User: The target is a bacterial DUF6664 domain-containing protein. What site does it offer a 93-residue minibinder?

Target sequence: MSGAFRFETFVDTHSNIFNEYLSSVIANLSKKNEEYKDIQDKIESLYQQYPKVLGVFDTEQAAELTKEECAAVIKVMELKNRLTDMEMQSVYFRGCYDSVGYLKKAGIL

Starting binder: SLLGGRITREIAERIIEEYVGLGMNEEVARSIVMSLFEEYQREVSLLSKHGKDPEVLDYIIRLAEKRFYTIVAFQNAAAGFFDNAERRVRENN

Here is the predicted structure of the unmutated complex.
Amino acid sequence: MSGAFRFETFVDTHSNIFNEYLSSVIANLSKKNEEYKDIQDKIESLYQQYPKVLGVFDTEQAAELTKEECAAVIKVMELKNRLTDMEMQSVYFRGCYDSVGYLKKAGIL
Amino acid sequence: SLLGGRITREIAERIIEEYVGLGMNEEVARSIVMSLFEEYQREVSLLSKHGKDPEVLDYIIRLAEKRFYTIVAFQNAAAGFFDNAERRVRENN
Repeated sequence: MSGAFRFETFVDTHSNIFNEYLSSVIANLSKKNEEYKDIQDKIESLYQQYPKVLGVFDTEQAAELTKEECAAVIKVMELKNRLTDMEMQSVYFRGCYDSVGYLKKAGIL
Repeated sequence: SLLGGRITREIAERIIEEYVGLGMNEEVARSIVMSLFEEYQREVSLLSKHGKDPEVLDYIIRLAEKRFYTIVAFQNAAAGFFDNAERRVRENN
């Protein structure tokens, strides 16, 4: 499918603004969603209980892990994936809502 | 094949090409996709050092894959909403 015409996209011309938008959506989710905050707290609790697990994610340290520490790494990954799911759902719906607002301000809707 | 995870540089390049084919600027598409790909590679590399059981290692890799594809799909969809709206504004003004 070739277009006879190429647009510079919002992301192309305003990547810093788009990144700030993404950050603001995620910050708002962290502020207003109890489940999201609870998951963040669970991750922090796992890091406090298993300091080597934090080292795996933050400092890229290779360390021998016990069976319990390996299970904790997996749990942190699962929790991080849940956070990512929630973040991306919020980004998607906010993108939908905000683009409609843009069209309304431009007089197209 | 298995130790580097299932998302390869060739897959990342194909995703970039698909987005460019849909109209995205190549440098922006590359920046987004390669940043996510490098994050995926680091995650798989770090975690595979700690996964000794083949089933556990496979599960870890699948968790990393899910994160990569989730972010790619939803970030690009959100950007697409704004790009489509901006294009319609230009066409109507």

Expert: The site is mostly helical, mixing nonpolar and aromatic target residues such as Phe18, Ile74, Met88 and Tyr92 with polar ones such as Glu78 and Thr84. All structures and outcomes here come from computation, not measurement. Each mutant is compared with the reference, the best design so far, initially the starting binder.

User: What does V89L do in the binder's third helix?

Expert: Val89 has no assignable partners, because the starting binder has no reliable docked position. The mutant is a poorer predicted binder, and its placement is also uncertain.

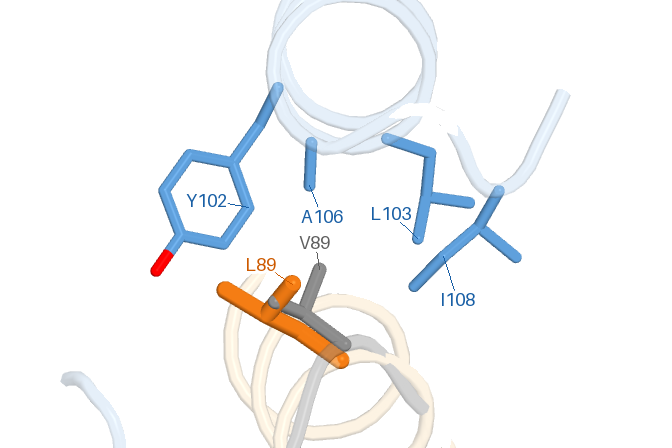
V89L is shown with the old side chain gray, the new one orange, and target Tyr102, Leu103, Ala106 and Ile108 blue. The close-ups each come from a single predicted structure, whose polar contacts are dashed; the text follows the consensus of the predictions, so the two can differ.

User: And T70Y, in the same helix?

Expert: Thr70's partners are likewise unknown. Tyrosine is predicted to weaken binding, with no dependable contacts to say why.

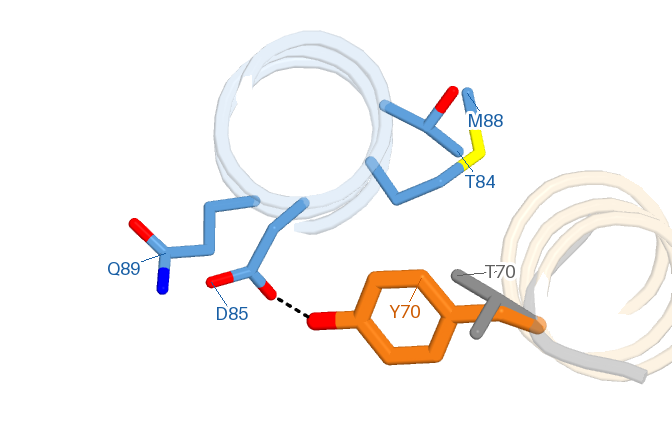
T70Y appears with target Thr84, Asp85, Met88 and Gln89.

User: What about V28K/E91I?

Expert: Neither Val28 in binder helix 2 nor Glu91 in helix 3 has established contacts. The modelled interaction gets weaker. Docking stays unresolved, and neither substitution can be singled out.

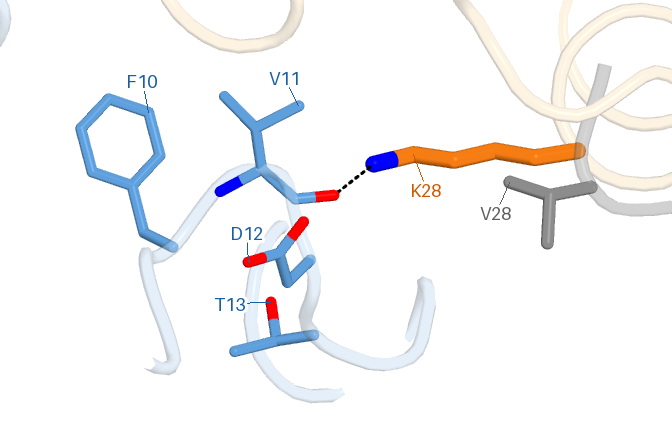
V28K is drawn with target Phe10, Val11, Asp12 and Thr13.

User: How does R67F fare?

Expert: Binder Arg67, in helix 3, has no defined partner. Trading its charge for an aromatic ring is expected to hurt, for reasons the uncertain model leaves open.

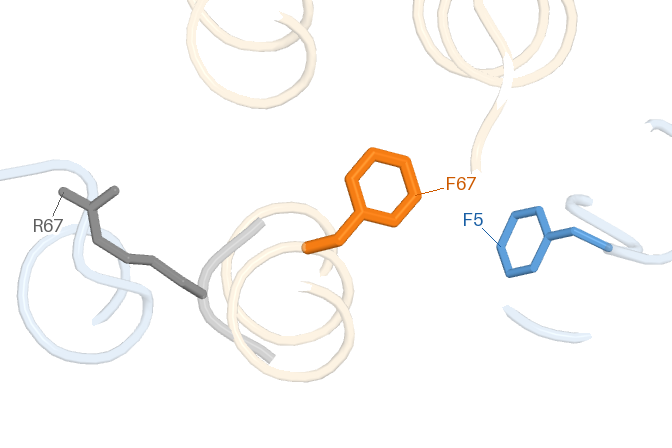
R67F appears with target Phe5, the old binder overlaid on the new pose.

User: And T70V?

Expert: Binder Thr70 again has no known contacts, and predicted binding is about unchanged. Valine rests against target Met88, but this similarly sized, less polar side chain apparently adds little. The reference stays.

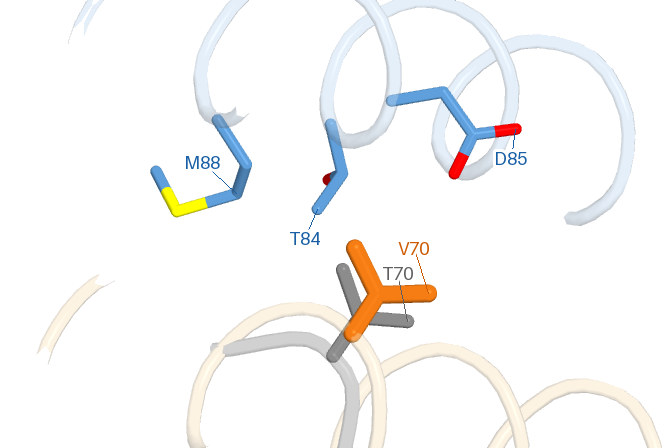
T70V is shown with target Thr84, Asp85 and Met88.

User: What does V89F do?

Expert: Binder Val89's contacts remain undefined. Phenylalanine, like leucine, is predicted to weaken binding. Extra bulk may be unwelcome, though no trustworthy pose supports that inference.

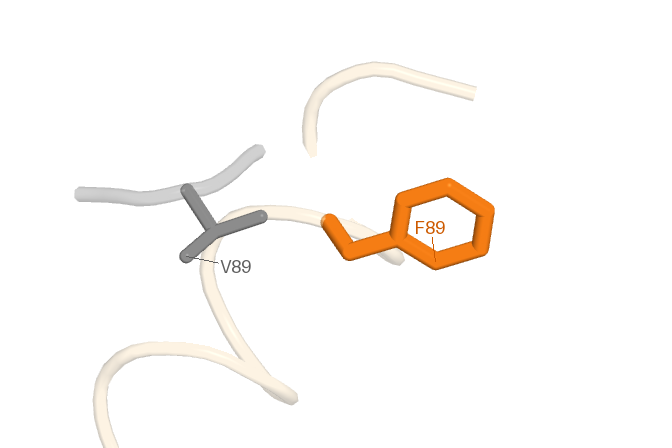
V89F is shown with the old binder overlaid on the new pose and no target residue nearby.

User: What about R87F?

Expert: Arg87, in binder helix 3, has no assignable contacts. The mutant is a poorer predicted binder and still finds no settled position.

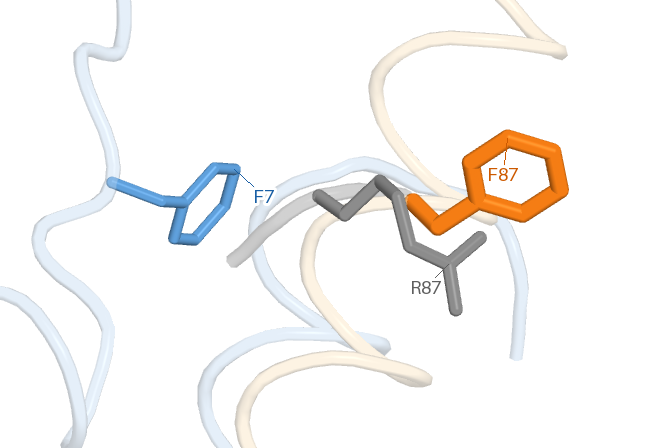
R87F appears with target Phe7.

User: And R87I?

Expert: Replacing the same arginine with isoleucine also weakens the modelled interaction. Contacts explain neither result, but this position may prefer a polar side chain.

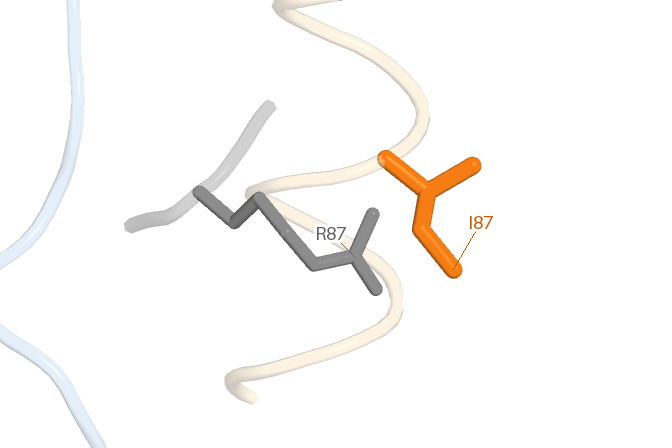
R87I is shown with the old binder superimposed on the new pose and no target residue in range.

User: How does I71K fare?

Expert: Ile71, in binder helix 3, has no established partners. The mutant is a far better predicted binder and becomes the reference. It docks in a defined position, with Lys71 against target Thr84 and Met88. Plausibly, lysine's flexible carbon chain supplies packing while its charged tip reaches water.

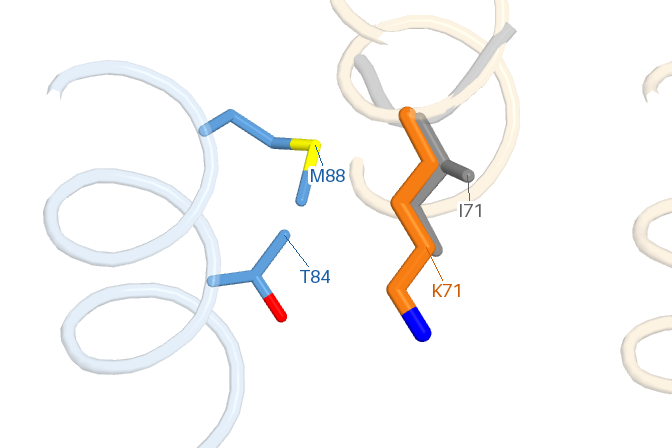
I71K is drawn with target Thr84 and Met88.

User: With Lys71 in place, what does F81A do?

Expert: Phe81, in binder helix 3, lies against target Tyr92, Gly95 and Cys96. The modelled interaction gets much weaker. Alanine only grazes target Ser99, and binder Ala78 loses target Val91. The ring probably fills space beside the target's glycine that a methyl group cannot.

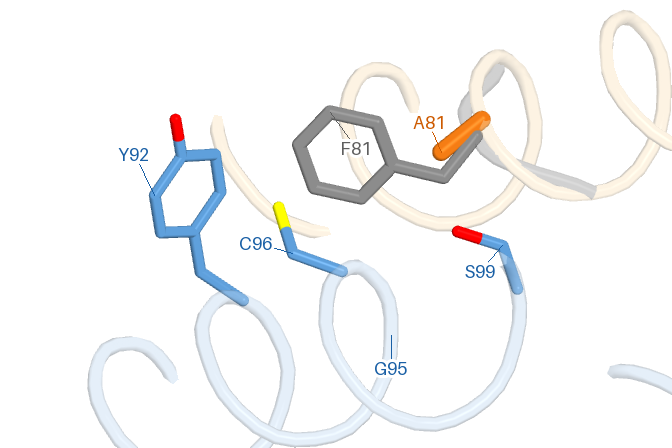
F81A appears with target Tyr92, Gly95, Cys96 and Ser99.

User: What about Y59K/Q75I, both in helix 3?

Expert: Binder Tyr59 touches target Ile74 and hydrogen-bonds to Glu78, while binder Gln75 meets target Phe18, Leu22 and Met88. The pair is expected to hurt greatly. Reliable docking disappears, and either substitution could be responsible.

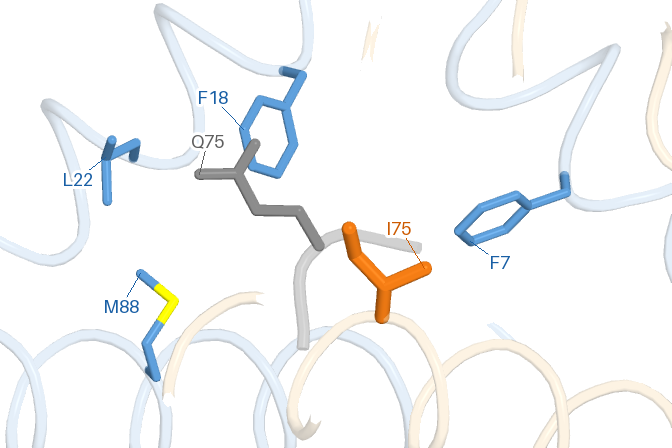
Q75I is shown with target Phe7, Phe18, Leu22 and Met88.

User: And R88I?

Expert: Arg88, late in binder helix 3, rests on target Leu103 and Ile108. Predicted binding stays about level, so the reference keeps arginine. Isoleucine touches the same partners, suggesting that nonpolar contact suffices without the charge.

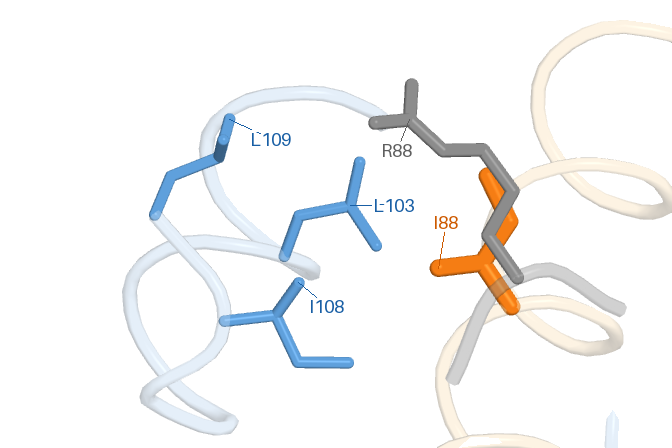
R88I is drawn with target Leu103, Ile108 and Leu109.

User: What does Q75V do alone?

Expert: Binder Gln75 sits against target Phe18, Leu22 and Met88. Valine is predicted to weaken binding sharply, and the binder loses its defined placement. Although the neighbours are nonpolar, a side chain branched near the backbone may lack glutamine's reach or suit the helix less. That could also apply to the earlier isoleucine here.

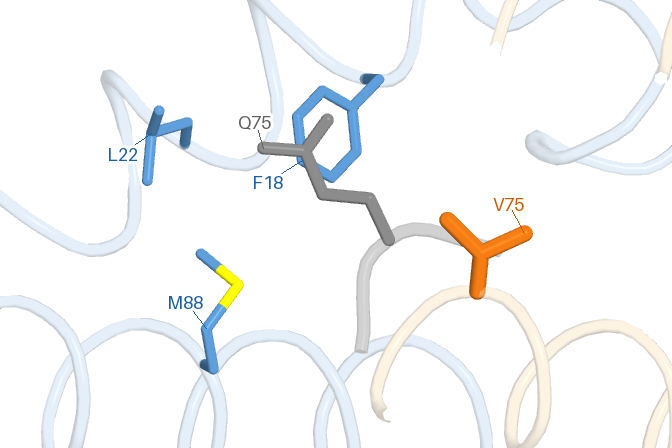
Q75V appears with target Phe18, Leu22 and Met88.

User: How about F82L?

Expert: Phe82, in binder helix 3, contacts target Tyr21, Gly95, Asp98 and Ser99. The modelled interaction gets stronger, making this mutant the reference. Leucine exchanges target Gly95 for Phe18 and keeps the others, while binder Ala85 gains target Ser99. The smaller side chain may let the helix settle more snugly.

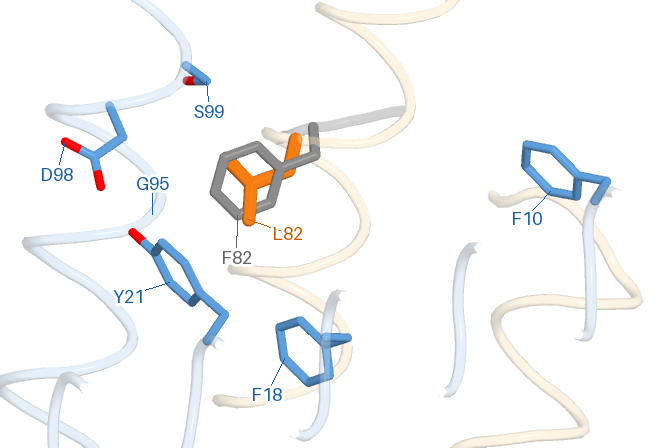
F82L is shown with target Phe10, Phe18, Tyr21, Gly95, Asp98 and Ser99.

User: And F74W?

Expert: Phe74, in binder helix 3, leans on target Met88 and Tyr92. The mutant is a poorer predicted binder. Tryptophan keeps both partners, but binder Lys49 loses its hydrogen bond to the backbone of target Glu60. Perhaps the larger ring shifts the binder, since the local contacts offer no explanation.

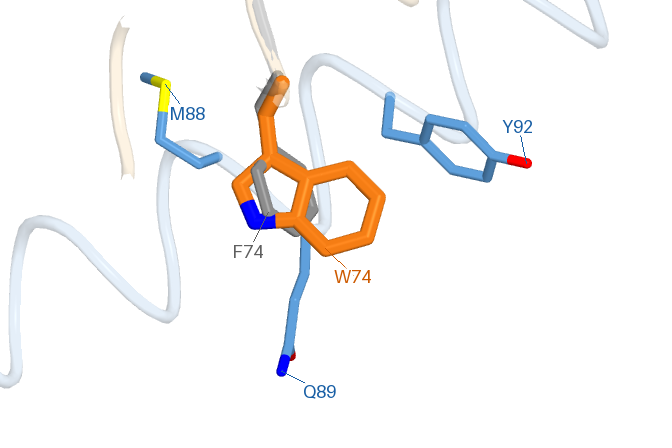
F74W is drawn with target Met88, Gln89 and Tyr92.

User: What happens with L46Y/I60E?

Expert: Leu46, in binder helix 2, touches target Phe57 and Glu60. Ile60, in binder helix 3, touches target Ile74 and Met77. Together the substitutions are predicted to weaken binding greatly, leaving no dependable pose. Glutamate may bury a charge against nonpolar residues, or tyrosine may crowd its neighbours, but the effects cannot be separated.

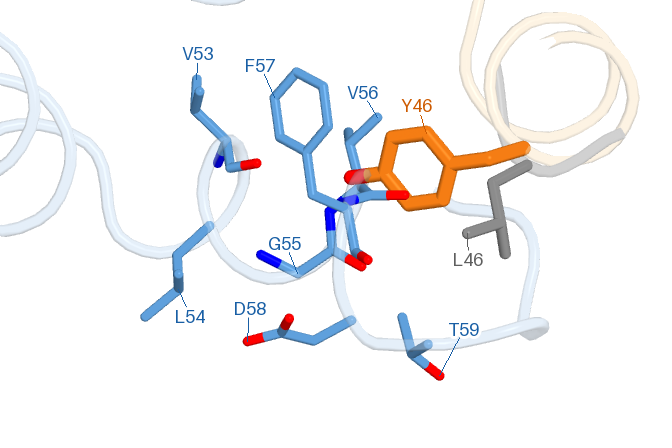
L46Y is overlaid on the earlier design's pose, with target residues Val53 through Thr59.

User: What about G51I/I60L?

Expert: Gly51, in a binder loop, has no consistent target contact, while binder Ile60 meets target Ile74 and Met77. The pair is predicted to strengthen binding and joins the reference. Leu60 keeps both partners, and Ile51 brushes target Leu65 and Val73. Binder His50 gains a hydrogen bond to the backbone of target Thr59, and binder Leu63 gains target Asn81. Meanwhile, binder Leu47 loses target Phe57 and Met77, and binder Lys49 loses its bond to the backbone of target Glu60. This region seems to reseat itself, though neither substitution can take sole credit.

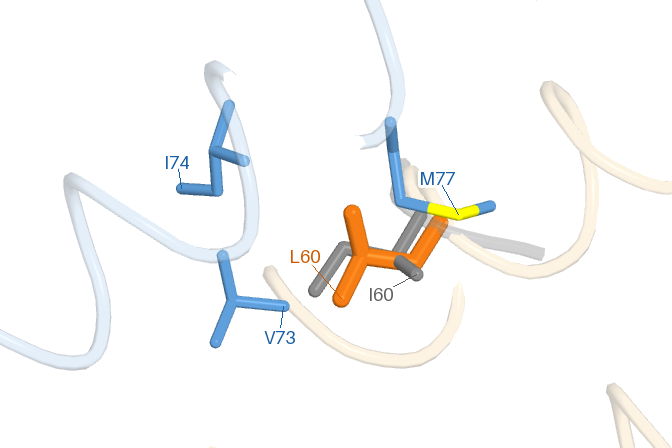
I60L appears with target Val73, Ile74 and Met77.

User: And N92L?

Expert: Asn92, at the end of binder helix 3, touches target Ile108. The modelled interaction is essentially unchanged, so the reference stands. Leucine keeps that contact, while binder Arg88 loses target Leu103 and Ile108, possibly offsetting any gain.

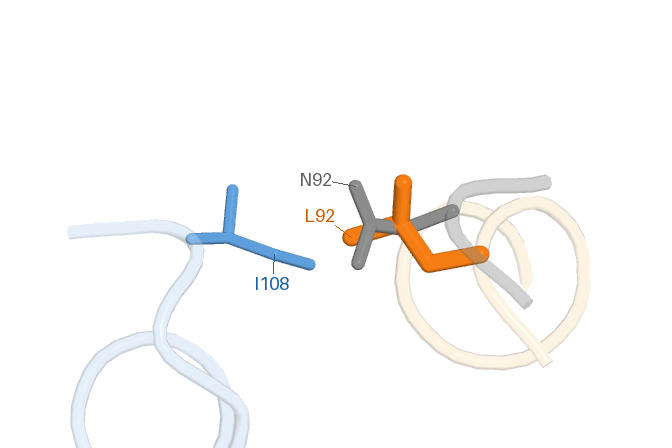
N92L is shown with target Ile108.

User: How does F81I/L82P fare?

Expert: Binder Phe81 covers target Tyr92, Gly95 and Cys96, and binder Leu82 meets target Phe18, Tyr21, Asp98 and Ser99. The pair is expected to hurt. Ile81 only skims target Gly95, Cys96 and Ser99, and Pro82 touches target Phe10 instead. Binder Leu60 gains target Val73, but binder Leu63, Phe74 and Ala85 lose target Asn81, Gln89 and Leu103, respectively. Both the missing ring and proline's tendency to distort helices could contribute.

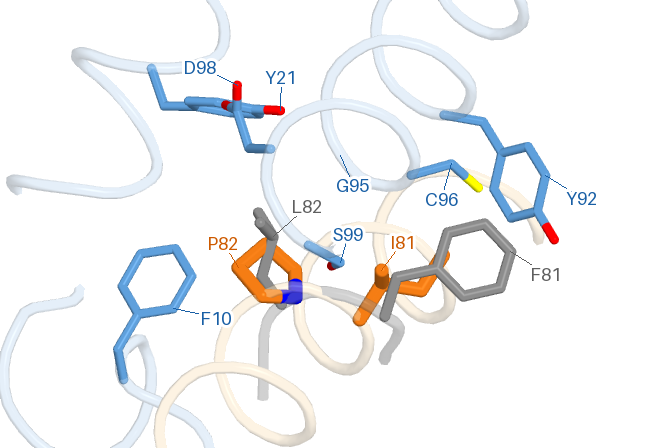
F81I/L82P is drawn with target Phe10, Tyr21, Tyr92, Gly95, Cys96, Asp98 and Ser99.

User: Which design ranks best overall?

Expert: The one carrying G51I/I60L/I71K/F82L. It is a far better predicted binder than the start, with a confidently modelled interface.

Its sequence: SLLGGRITREIAERIIEEYVGLGMNEEVARSIVMSLFEEYQREVSLLSKHIKDPEVLDYLIRLAEKRFYTKVAFQNAAAGFLDNAERRVRENN

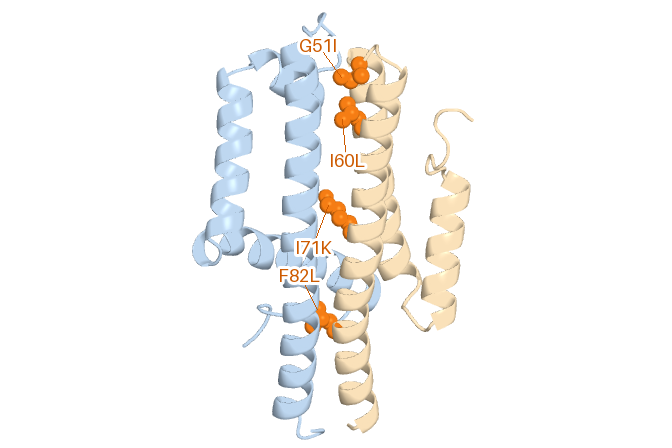
The final complex shows the target in pale blue and the binder in pale orange, with side chains that differ from the start as orange spheres.

User: What does this target want from a binder?

Expert: The predictions favor a long helix laid along the target's helical face. At its centre they prefer binder Lys71 over isoleucine against target Thr84 and Met88, and unbranched binder Gln75 against target Phe18, Leu22 and Met88. They also favor a phenyl ring at binder position 81, over target Tyr92, Gly95 and Cys96. Size appears to matter nearby: in the binder, leucine beats phenylalanine at 82, and phenylalanine beats tryptophan at 74.

Farther along, the predictions favor nonpolar binder Leu60 against target Ile74 and Met77, together with binder Ile51, though these are supported only as a pair. Binder positions 70, 88 and 92 tolerate valine, isoleucine and leucine, respectively, without clear gain.

In the binder, the predictions argue against shrinking Phe81 to alanine or replacing Gln75 with valine. Charge at 60, proline at 82, tyrosine at 46 and lysine at 59 are suspect only from paired substitutions. Tyrosine at 70, phenylalanine at 67, nonpolar residues at 87 and extra bulk at 89 are also disfavored, but only in a binder whose docking is uncertain.